# Reading a nanobody interface with a helix-turn-helix protein

The target is a helix-turn-helix protein from Eubacteriales.

Target sequence: MNYKLNTELIKSKMLQKGYSITKLASISQISKSTAARAVKGQGTPRPKTIYKISKSLDIDIKEITL

Starting nanobody, numbered sequentially along the chain: QVQLQESGGGLVQPGGSLRLSCAASGFTFSDYLMSWVRQAPGEGREWVSSIGWDGRYTYYADSVKGRFTIARDNVKNTLYLLMDSLKSDDTAVYYCARADVESTEFKVSWGQGTQVTVSS

A model of the two together, with the target as the first chain:
């Protein structure tokens, strides 16, 4: 289904943790381009990608989508 | 060109209050998440609070919850931090920040900071 990520929460957590896009991608085990698109809110991320990012940023899965 | 100008810092006694302001220009302020980050002497920068573009969602570090309130005025392009019940541990330079993705990089724009000193 179409998920819209809460990109503001994601950006806030990246700022909190001092993460670059490269670091987020590495921890999440996804490509840099996938991470960048997710943080920008571009495209329709797969549920697996959403889960990986939520774990990497310590975000409750219920809060990472709008 | 993103420009951020913090003000409102000063010297206060423990238990006191301050309101910090950040004037923003060079970008469409109402489109962006905005944040406060602080840096105590000899320490790294510590995230304090963030507020979503329309002010609907706010986020706080555990160390400031219940004492600090982040706010924004999208008409005046100004970010605020209302600080109550100040403690000596709150002594730091406070920075206004805009964090966003540009191309494939997560970039943070900072102001010059405003000093808050809490001392008996």
């Amino acid at each position: 289904m179409n998920y819209k990520l809460n990109t503001e929460l994601i950006k806030s957590k990246m700022l909190q943790k001092g993460y670059s896009i490269t670091k987020l991608a590495s921890i999440s085990q996804i490509s840099k381009s996938t991470a960048a698109r997710a943080v920008k809110g571009q495209g329709t991320p797969r549920p697996k990608t959403i889960y990986k990012i939520s774990k990497s940023l310590d975000i409750d899965i219920k809060e990472i989508t709008l | 060109q993103v420009q951020l100008q913090e003000s409102g810092g000063g010297l206060v006694q423990p238990g006191g209050s301050l309101r910090l302001s950040c004037a923003a220009s060079g970008f469409t302020f109402s489109d962006y998440l905005m944040s406060w980050v602080r840096q105590a002497p000899g320490e790294g920068r510590e995230w304090v609070s963030s507020i979503g573009w329309d002010g609907r969602y706010t986020y706080y570090a555990d160390s400031v919850k219940g004492r600090f309130t982040i706010a924004r005025d999208n008409v005046k392009n100004t970010l605020y931090l209302l600080m109550d019940s100040l403690k000596s541990d709150d002594t730091a330079v406070y920075y206004c920040a805009r964090a966003d993705v540009e191309s494939t990089e997560f970039k943070v724009s900072w102001g010059q900071g405003t000093q808050v000193t809490v001392s008996s």

All structures and outcomes here are model predictions, untested by experiment.

## Trial 1

What happens when the binder's CDR3 loop loses a small side chain through S103G?

Prediction: The modelled interface improves, and this variant becomes the baseline. Position 103 hydrogen-bonds to target Lys40 through its backbone, so glycine keeps the bond. Binder Tyr59 also gains contact with target Glu8. Glycine's flexibility may help the loop settle.

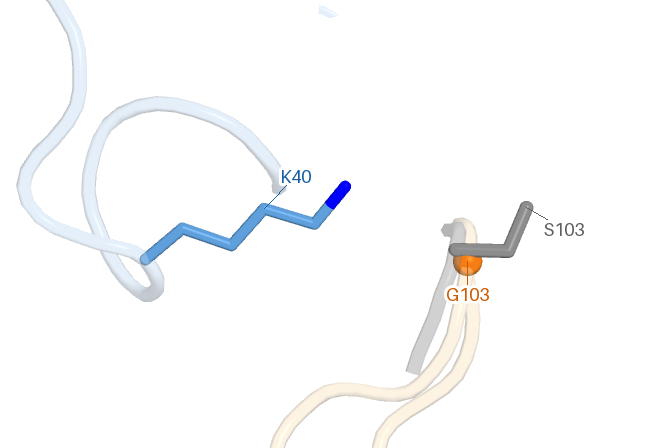
S103G beside target Lys40, with the old side chain in gray, the new in orange and target residues in blue. Throughout, dashed lines are the polar contacts of just the one model drawn; the text goes by what most predictions agree on, which may be fewer bonds.

## Trial 2

How does the binder fare with S50T, A99F and T104E?

Prediction: It falls far behind, and the baseline stays. Ser50 in CDR2 normally hydrogen-bonds to target Ser12. In CDR3, Ala99 rests against target Leu15 and Thr104 skims the target surface. The variant cannot be placed reliably, so crowding by the larger side chains is only a possibility.

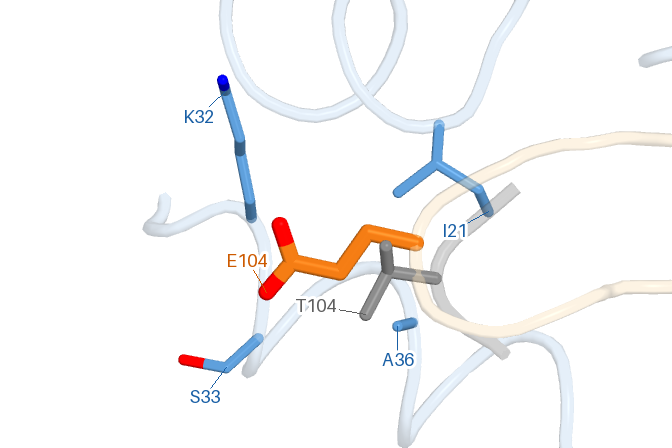
T104E with target Ile21, Lys32, Ser33 and Ala36.

## Trial 3

What follows from combining Y59K, G103S and F106L?

Prediction: The modelled interface deteriorates sharply, and the set is dropped. It removes two aromatic rings: Tyr59, which lies against target Glu8 and Leu9, and Phe106, which covers target Lys11, Met14, Leu15 and Ile21. It also undoes Trial 1. Any of these could contribute, and no dependable bound arrangement emerges.

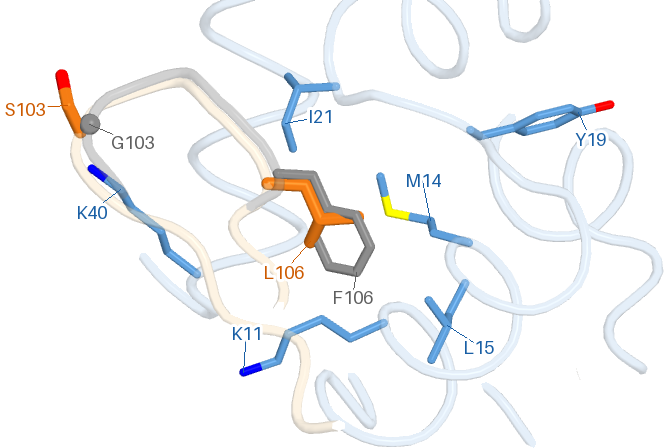
F106L and G103S with target Lys11, Met14, Leu15, Ile21 and Lys40.

## Trial 4

Where do D31N in CDR1 and W53K and Y57S in CDR2 leave the design?

Prediction: It comes out ahead, and all three join the baseline. Position 31 still has no steady partner, position 53 keeps its backbone hydrogen bond to target Glu8, and position 57 still grazes that glutamate. Binder Phe106 loses contact with target Leu15. These contacts do not explain the gain, although a lysine may suit the acidic Glu8 nearby.

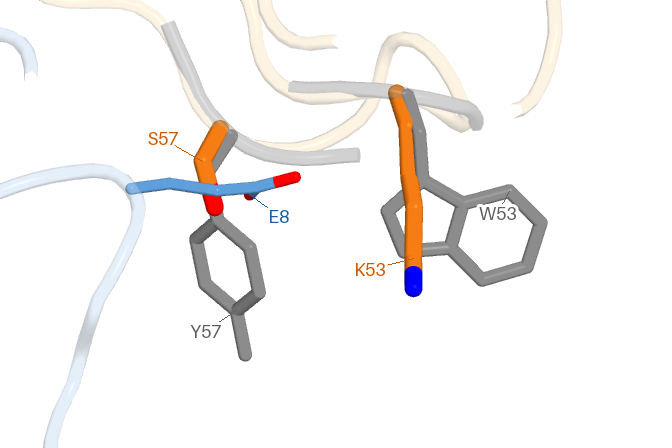
W53K and Y57S with target Glu8.

## Trial 5

What does Y59L do on its own?

Prediction: The modelled interface holds level, and Tyr59 stays. Leucine preserves this CDR2 position's contact with target Leu9 but gives up target Glu8. An aliphatic side chain appears sufficient here, suggesting that the ring and hydroxyl are dispensable.

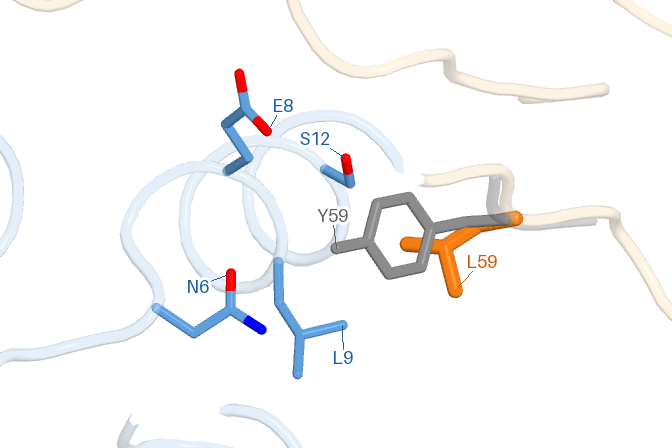
Y59L with target Asn6, Glu8, Leu9 and Ser12.

## Trial 6

How does the interface respond to a larger ring in CDR3, F106W?

Prediction: There is little difference, so the baseline keeps Phe106. Tryptophan still meets target Lys11 and Met14, and trades Ile21 for Leu15 and Ser20. Binder Tyr59 and Val101 pick up target Ser12 and Ile21 respectively, while binder Ser50 loses its hydrogen bond. The gains and losses may cancel.

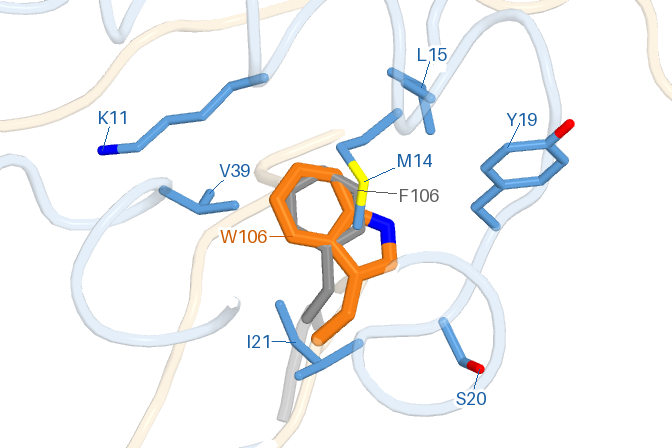
F106W with target Lys11, Met14, Leu15, Ser20 and Ile21.

## Trial 7

What is the joint effect of S50N, S57K, Y59A and F106Y?

Prediction: A large deterioration leaves the baseline in place. The model finds no convincing complex, so explanations are tentative. Asparagine may not reproduce Ser50's bond to target Ser12, alanine removes most of the side chain that met target Glu8 and Leu9, and Tyr106 brings a hydroxyl to a largely nonpolar patch.

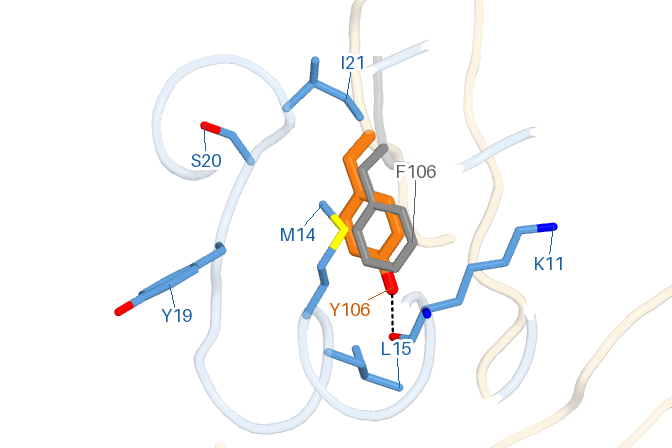
F106Y with target Lys11, Met14, Leu15 and Ile21.

## Trial 8

How do G52H, Y59N and A99F compare with the baseline?

Prediction: They come out far behind and are discarded, with no trustworthy binding geometry. Rings replace tiny Gly52, beside target Glu8, and Ala99, against target Leu15, while asparagine offers target Leu9 less nonpolar surface than tyrosine. A99F also appears in Trial 2, which suggests limited room there, though neither trial isolates it.

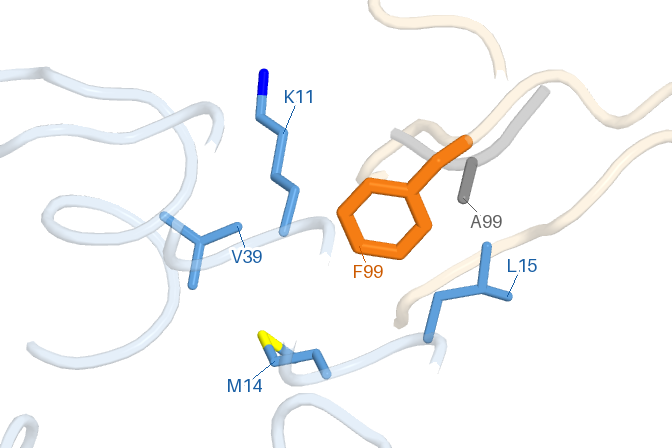
A99F with target Lys11, Met14, Leu15 and Val39.

## Trial 9

What if L33S in CDR1 accompanies V101W and E105L in CDR3?

Prediction: The design drops well behind and is not kept. In the baseline, Leu33 leans on target Glu8, Val101 fits against target Val39 and Lys40, and Glu105 only brushes target Ile21. The new contacts cannot be predicted reliably, but shrinking one packing residue while greatly enlarging another could spoil the fit.

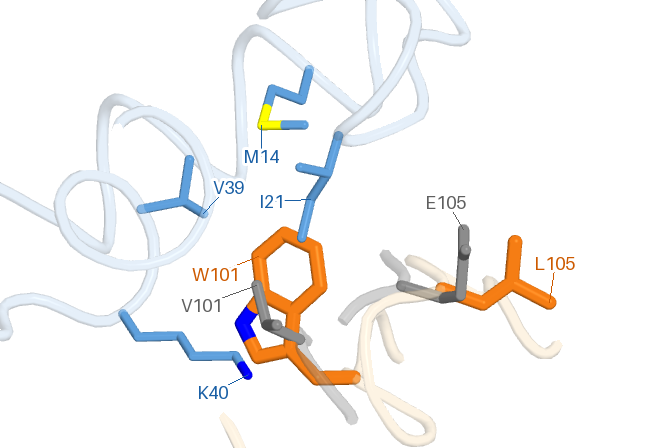
V101W and E105L with target Met14, Ile21, Val39 and Lys40.

## Trial 10

What does a proline in CDR2, K53P, bring?

Prediction: The result is roughly even, and Lys53 remains. Proline, which has no backbone NH, loses the hydrogen bond to target Glu8 and rests against that residue instead. Binder Tyr59 now hydrogen-bonds to the same glutamate, perhaps compensating. Framework Trp47 gains contact with target Ser12, while binder Asp100 loses its packing with target Lys11.

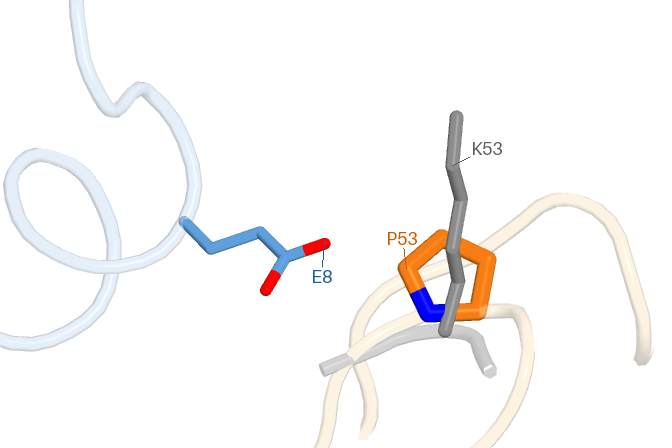
K53P with target Glu8.

## Trial 11

How does CDR2 perform with G52Y, K53N and S57V?

Prediction: The modelled interface deteriorates greatly, and the baseline stands. Unlike glycine, Tyr52 lies against target Glu8 and Leu9 and hydrogen-bonds to target Asn6 and the Leu9 backbone. Asn53 keeps the backbone bond to target Glu8, and Val57 has no steady partner. However, binder Val37 and Ala99 lose target Leu15, and binder Asp100 stops packing against target Lys11. The local gains may come at the expense of the overall fit.

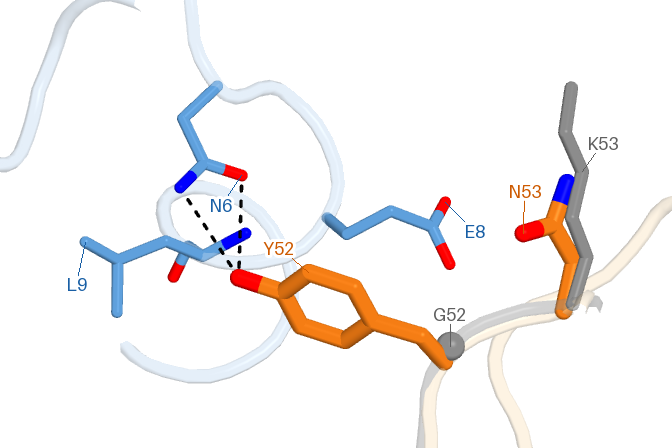
G52Y and K53N with target Asn6, Glu8 and Leu9.

## Trial 12

What comes of S35Y, K53R, Y59N and F106R together?

Prediction: This variant trails by a wide margin and is set aside. Its placement is too uncertain to reveal a cause. Arg106 would put a charge where phenylalanine covered target Met14 and Ile21, and Tyr35 would add bulk where serine only just reached target Leu15.

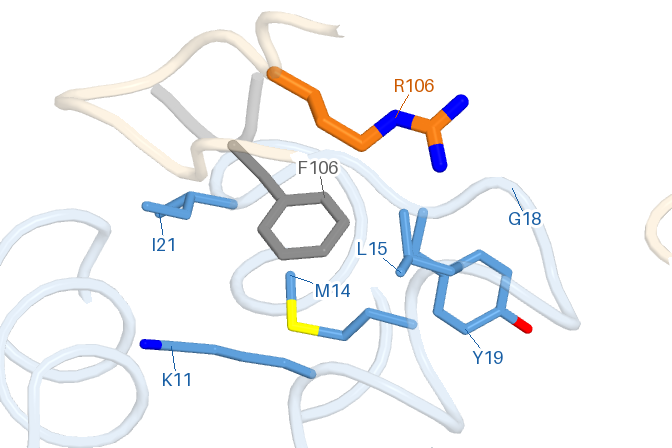
F106R with target Lys11, Met14, Leu15 and Ile21.

## Trial 13

Where does the design land with S35F, S50H and S57G?

Prediction: It lands behind the baseline, which is retained. Phe35 in CDR1 presses against target Ser12 and Leu15, His50 preserves the hydrogen bond to target Ser12, and Gly57 makes no steady contact. Binder Phe106 regains target Leu15, but binder Val37 and Ala99 lose it, and Tyr59 parts from target Leu9. The new rings may displace existing packing.

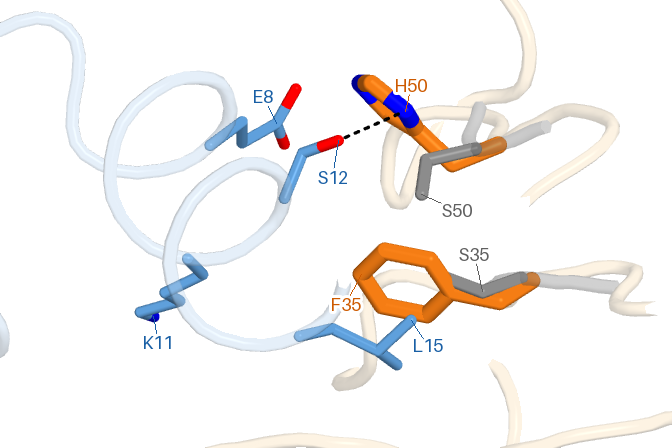
S35F and S50H with target Glu8, Lys11, Ser12 and Leu15.

## Trial 14

What is the balance of S57R, Y59M, D100I and V101I?

Prediction: The modelled interface deteriorates, so none is carried forward. Arg57 forms a salt bridge with target Glu8, Met59 meets target Leu9 and Ser12, and Ile101 adds target Ile21 to valine's contacts. Ile100 loses aspartate's salt bridge and packing with target Lys11. With gains and losses mixed, the contacts do not identify the cause.

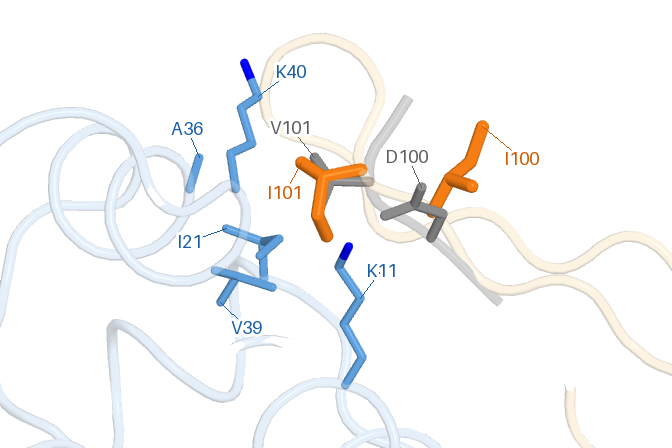
V101I and D100I with target Lys11, Ile21, Val39 and Lys40.

## Trial 15

How does a flexible nonpolar side chain compare with a ring in F106M?

Prediction: Methionine comes out behind, and Phe106 stays. Met106 touches target Met14 and Leu15 but gives up Lys11 and Ile21. Binder Val37 and Val108 also lose target Leu15, and binder Asp100 loses packing with target Lys11. Since tryptophan is tolerated, a broad, rigid ring here probably supports the surrounding contacts.

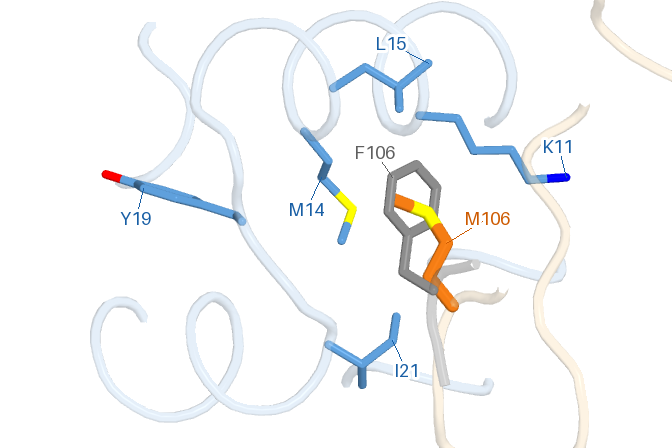
F106M with target Lys11, Met14, Leu15 and Ile21.

## Trial 16

What happens when T104D adds a negative charge to CDR3?

Prediction: The outcome is essentially unchanged, and the baseline keeps Thr104. Threonine grazes target Ile21, and aspartate adds only glancing contacts with target Lys32, Ala36 and Lys40. Neither lysine forms a salt bridge with it, which may be why the charge brings no advantage.

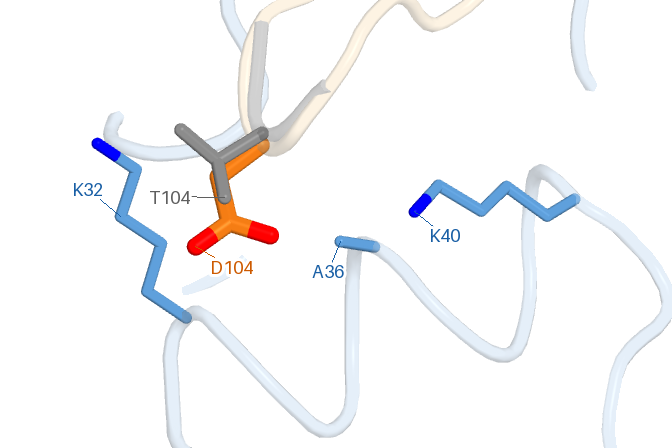
T104D with target Lys32, Ala36 and Lys40.

## Trial 17

How does the binder respond to G52T, K53R, Y59R and D100F?

Prediction: The modelled interface improves, and all four enter the baseline. Thr52 settles against target Glu8, and Arg53 adds packing and a salt bridge to its backbone bond with that residue. Arg59 leaves target Glu8 and Leu9 to hydrogen-bond with target Ser12 and Gln16, lying against target Lys13 despite their like charges.

Phe100 gives up the salt bridge to target Lys11. Elsewhere, binder Leu33 gains target Ser12, and binder Phe106 regains target Leu15 as Ala99 loses it. The new polar contacts plausibly outweigh the losses, but no single replacement can be credited.

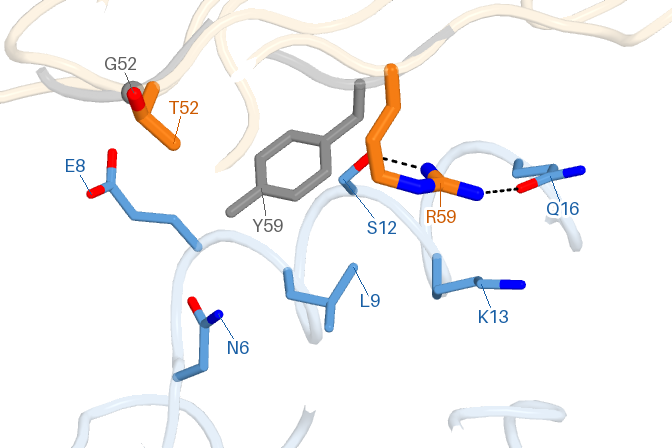
Y59R and G52T with target Glu8, Leu9, Ser12, Lys13 and Gln16.

## Trial 18

What do T52Y, T104Y and E105R do in combination?

Prediction: They finish about level and are not adopted. Tyr52 keeps target Glu8 and adds packing with target Leu9 and a hydrogen bond to its backbone. Tyr104 keeps target Ala36 while exchanging Lys32 for Ser33, and Arg105 forfeits the salt bridge to target Lys32. Binder Leu33 loses target Glu8, and binder Ser50 its hydrogen bond. These changes may offset one another, and Tyr52 appears acceptable in this setting despite Trial 11.

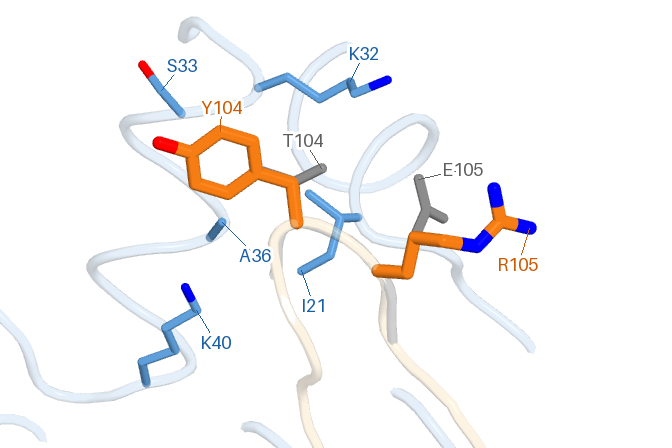
T104Y and E105R with target Ile21, Lys32, Ser33 and Ala36.

## Trial 19

What results from S50K, V101Y and G103F?

Prediction: The design falls a long way behind, and the baseline holds. All three replacements enlarge residues that engage the target: Ser50 at target Ser12, Val101 at target Val39 and Lys40, and Gly103 at that same lysine. Crowding or lost loop flexibility is plausible, but there is no reliable complex to confirm either.

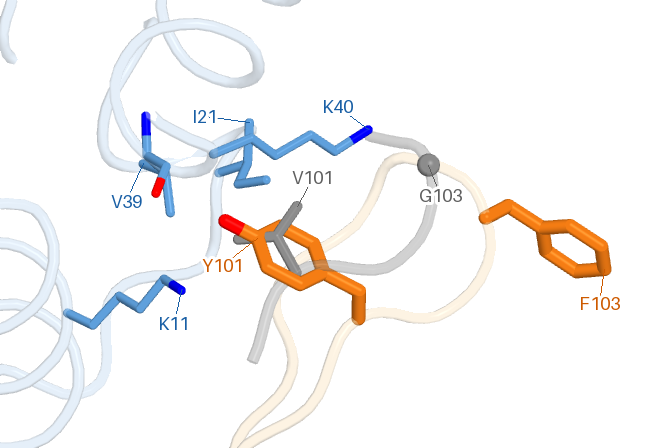
V101Y and G103F with target Lys11, Ile21, Val39 and Lys40.

## The best design

The Trial 17 variant is the best overall, far ahead of the start in the prediction and with a confidently modelled interface. Relative to the start, it carries D31N, G52T, W53R, Y57S, Y59R, D100F and S103G.

Final sequence: QVQLQESGGGLVQPGGSLRLSCAASGFTFSNYLMSWVRQAPGEGREWVSSITRDGRSTRYADSVKGRFTIARDNVKNTLYLLMDSLKSDDTAVYYCARAFVEGTEFKVSWGQGTQVTVSS

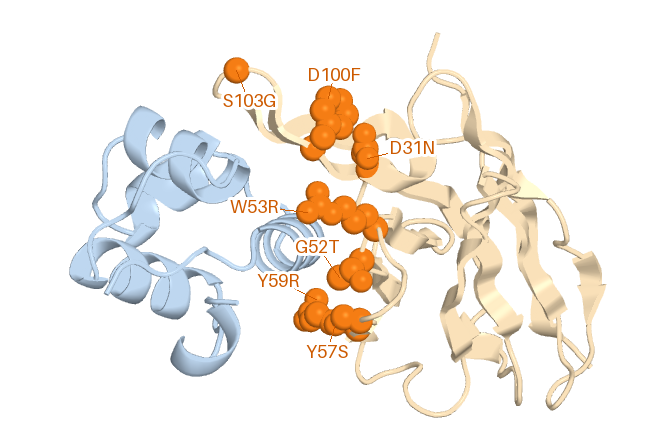
The whole final complex, with the target in pale blue, the binder in pale orange and side chains that differ from the start as orange spheres.

## What this target wants from a binder

The predictions favor nonpolar cover around target Met14, Leu15 and Ile21. Binder position 106 does best with phenylalanine or tryptophan, while framework Val37 and Trp47 and CDR3 Val108 surround target Leu15.

Along the same helix, they favor polar partners: binder Arg53 for target Glu8, Ser50 for target Ser12, and Arg59 for target Ser12 and Gln16, with binder Leu33 and Thr52 packing alongside. The evidence supports Thr52, Arg53 and Arg59 only as a group with Phe100.

In CDR3, the favored design has compact Val101 against target Val39 and Lys40, and glycine at 103 with its backbone bond to that lysine. Binder Thr104 and Glu105 meet target Lys32, though both positions appear tolerant.

The predictions argue against methionine at 106 and against combinations that put bulky side chains at 35, 50 or 99, or large rings at 101 or 103. They also discourage adding contacts at the expense of the nonpolar core: every variant modelled as separating binder Val37 from target Leu15 comes out behind.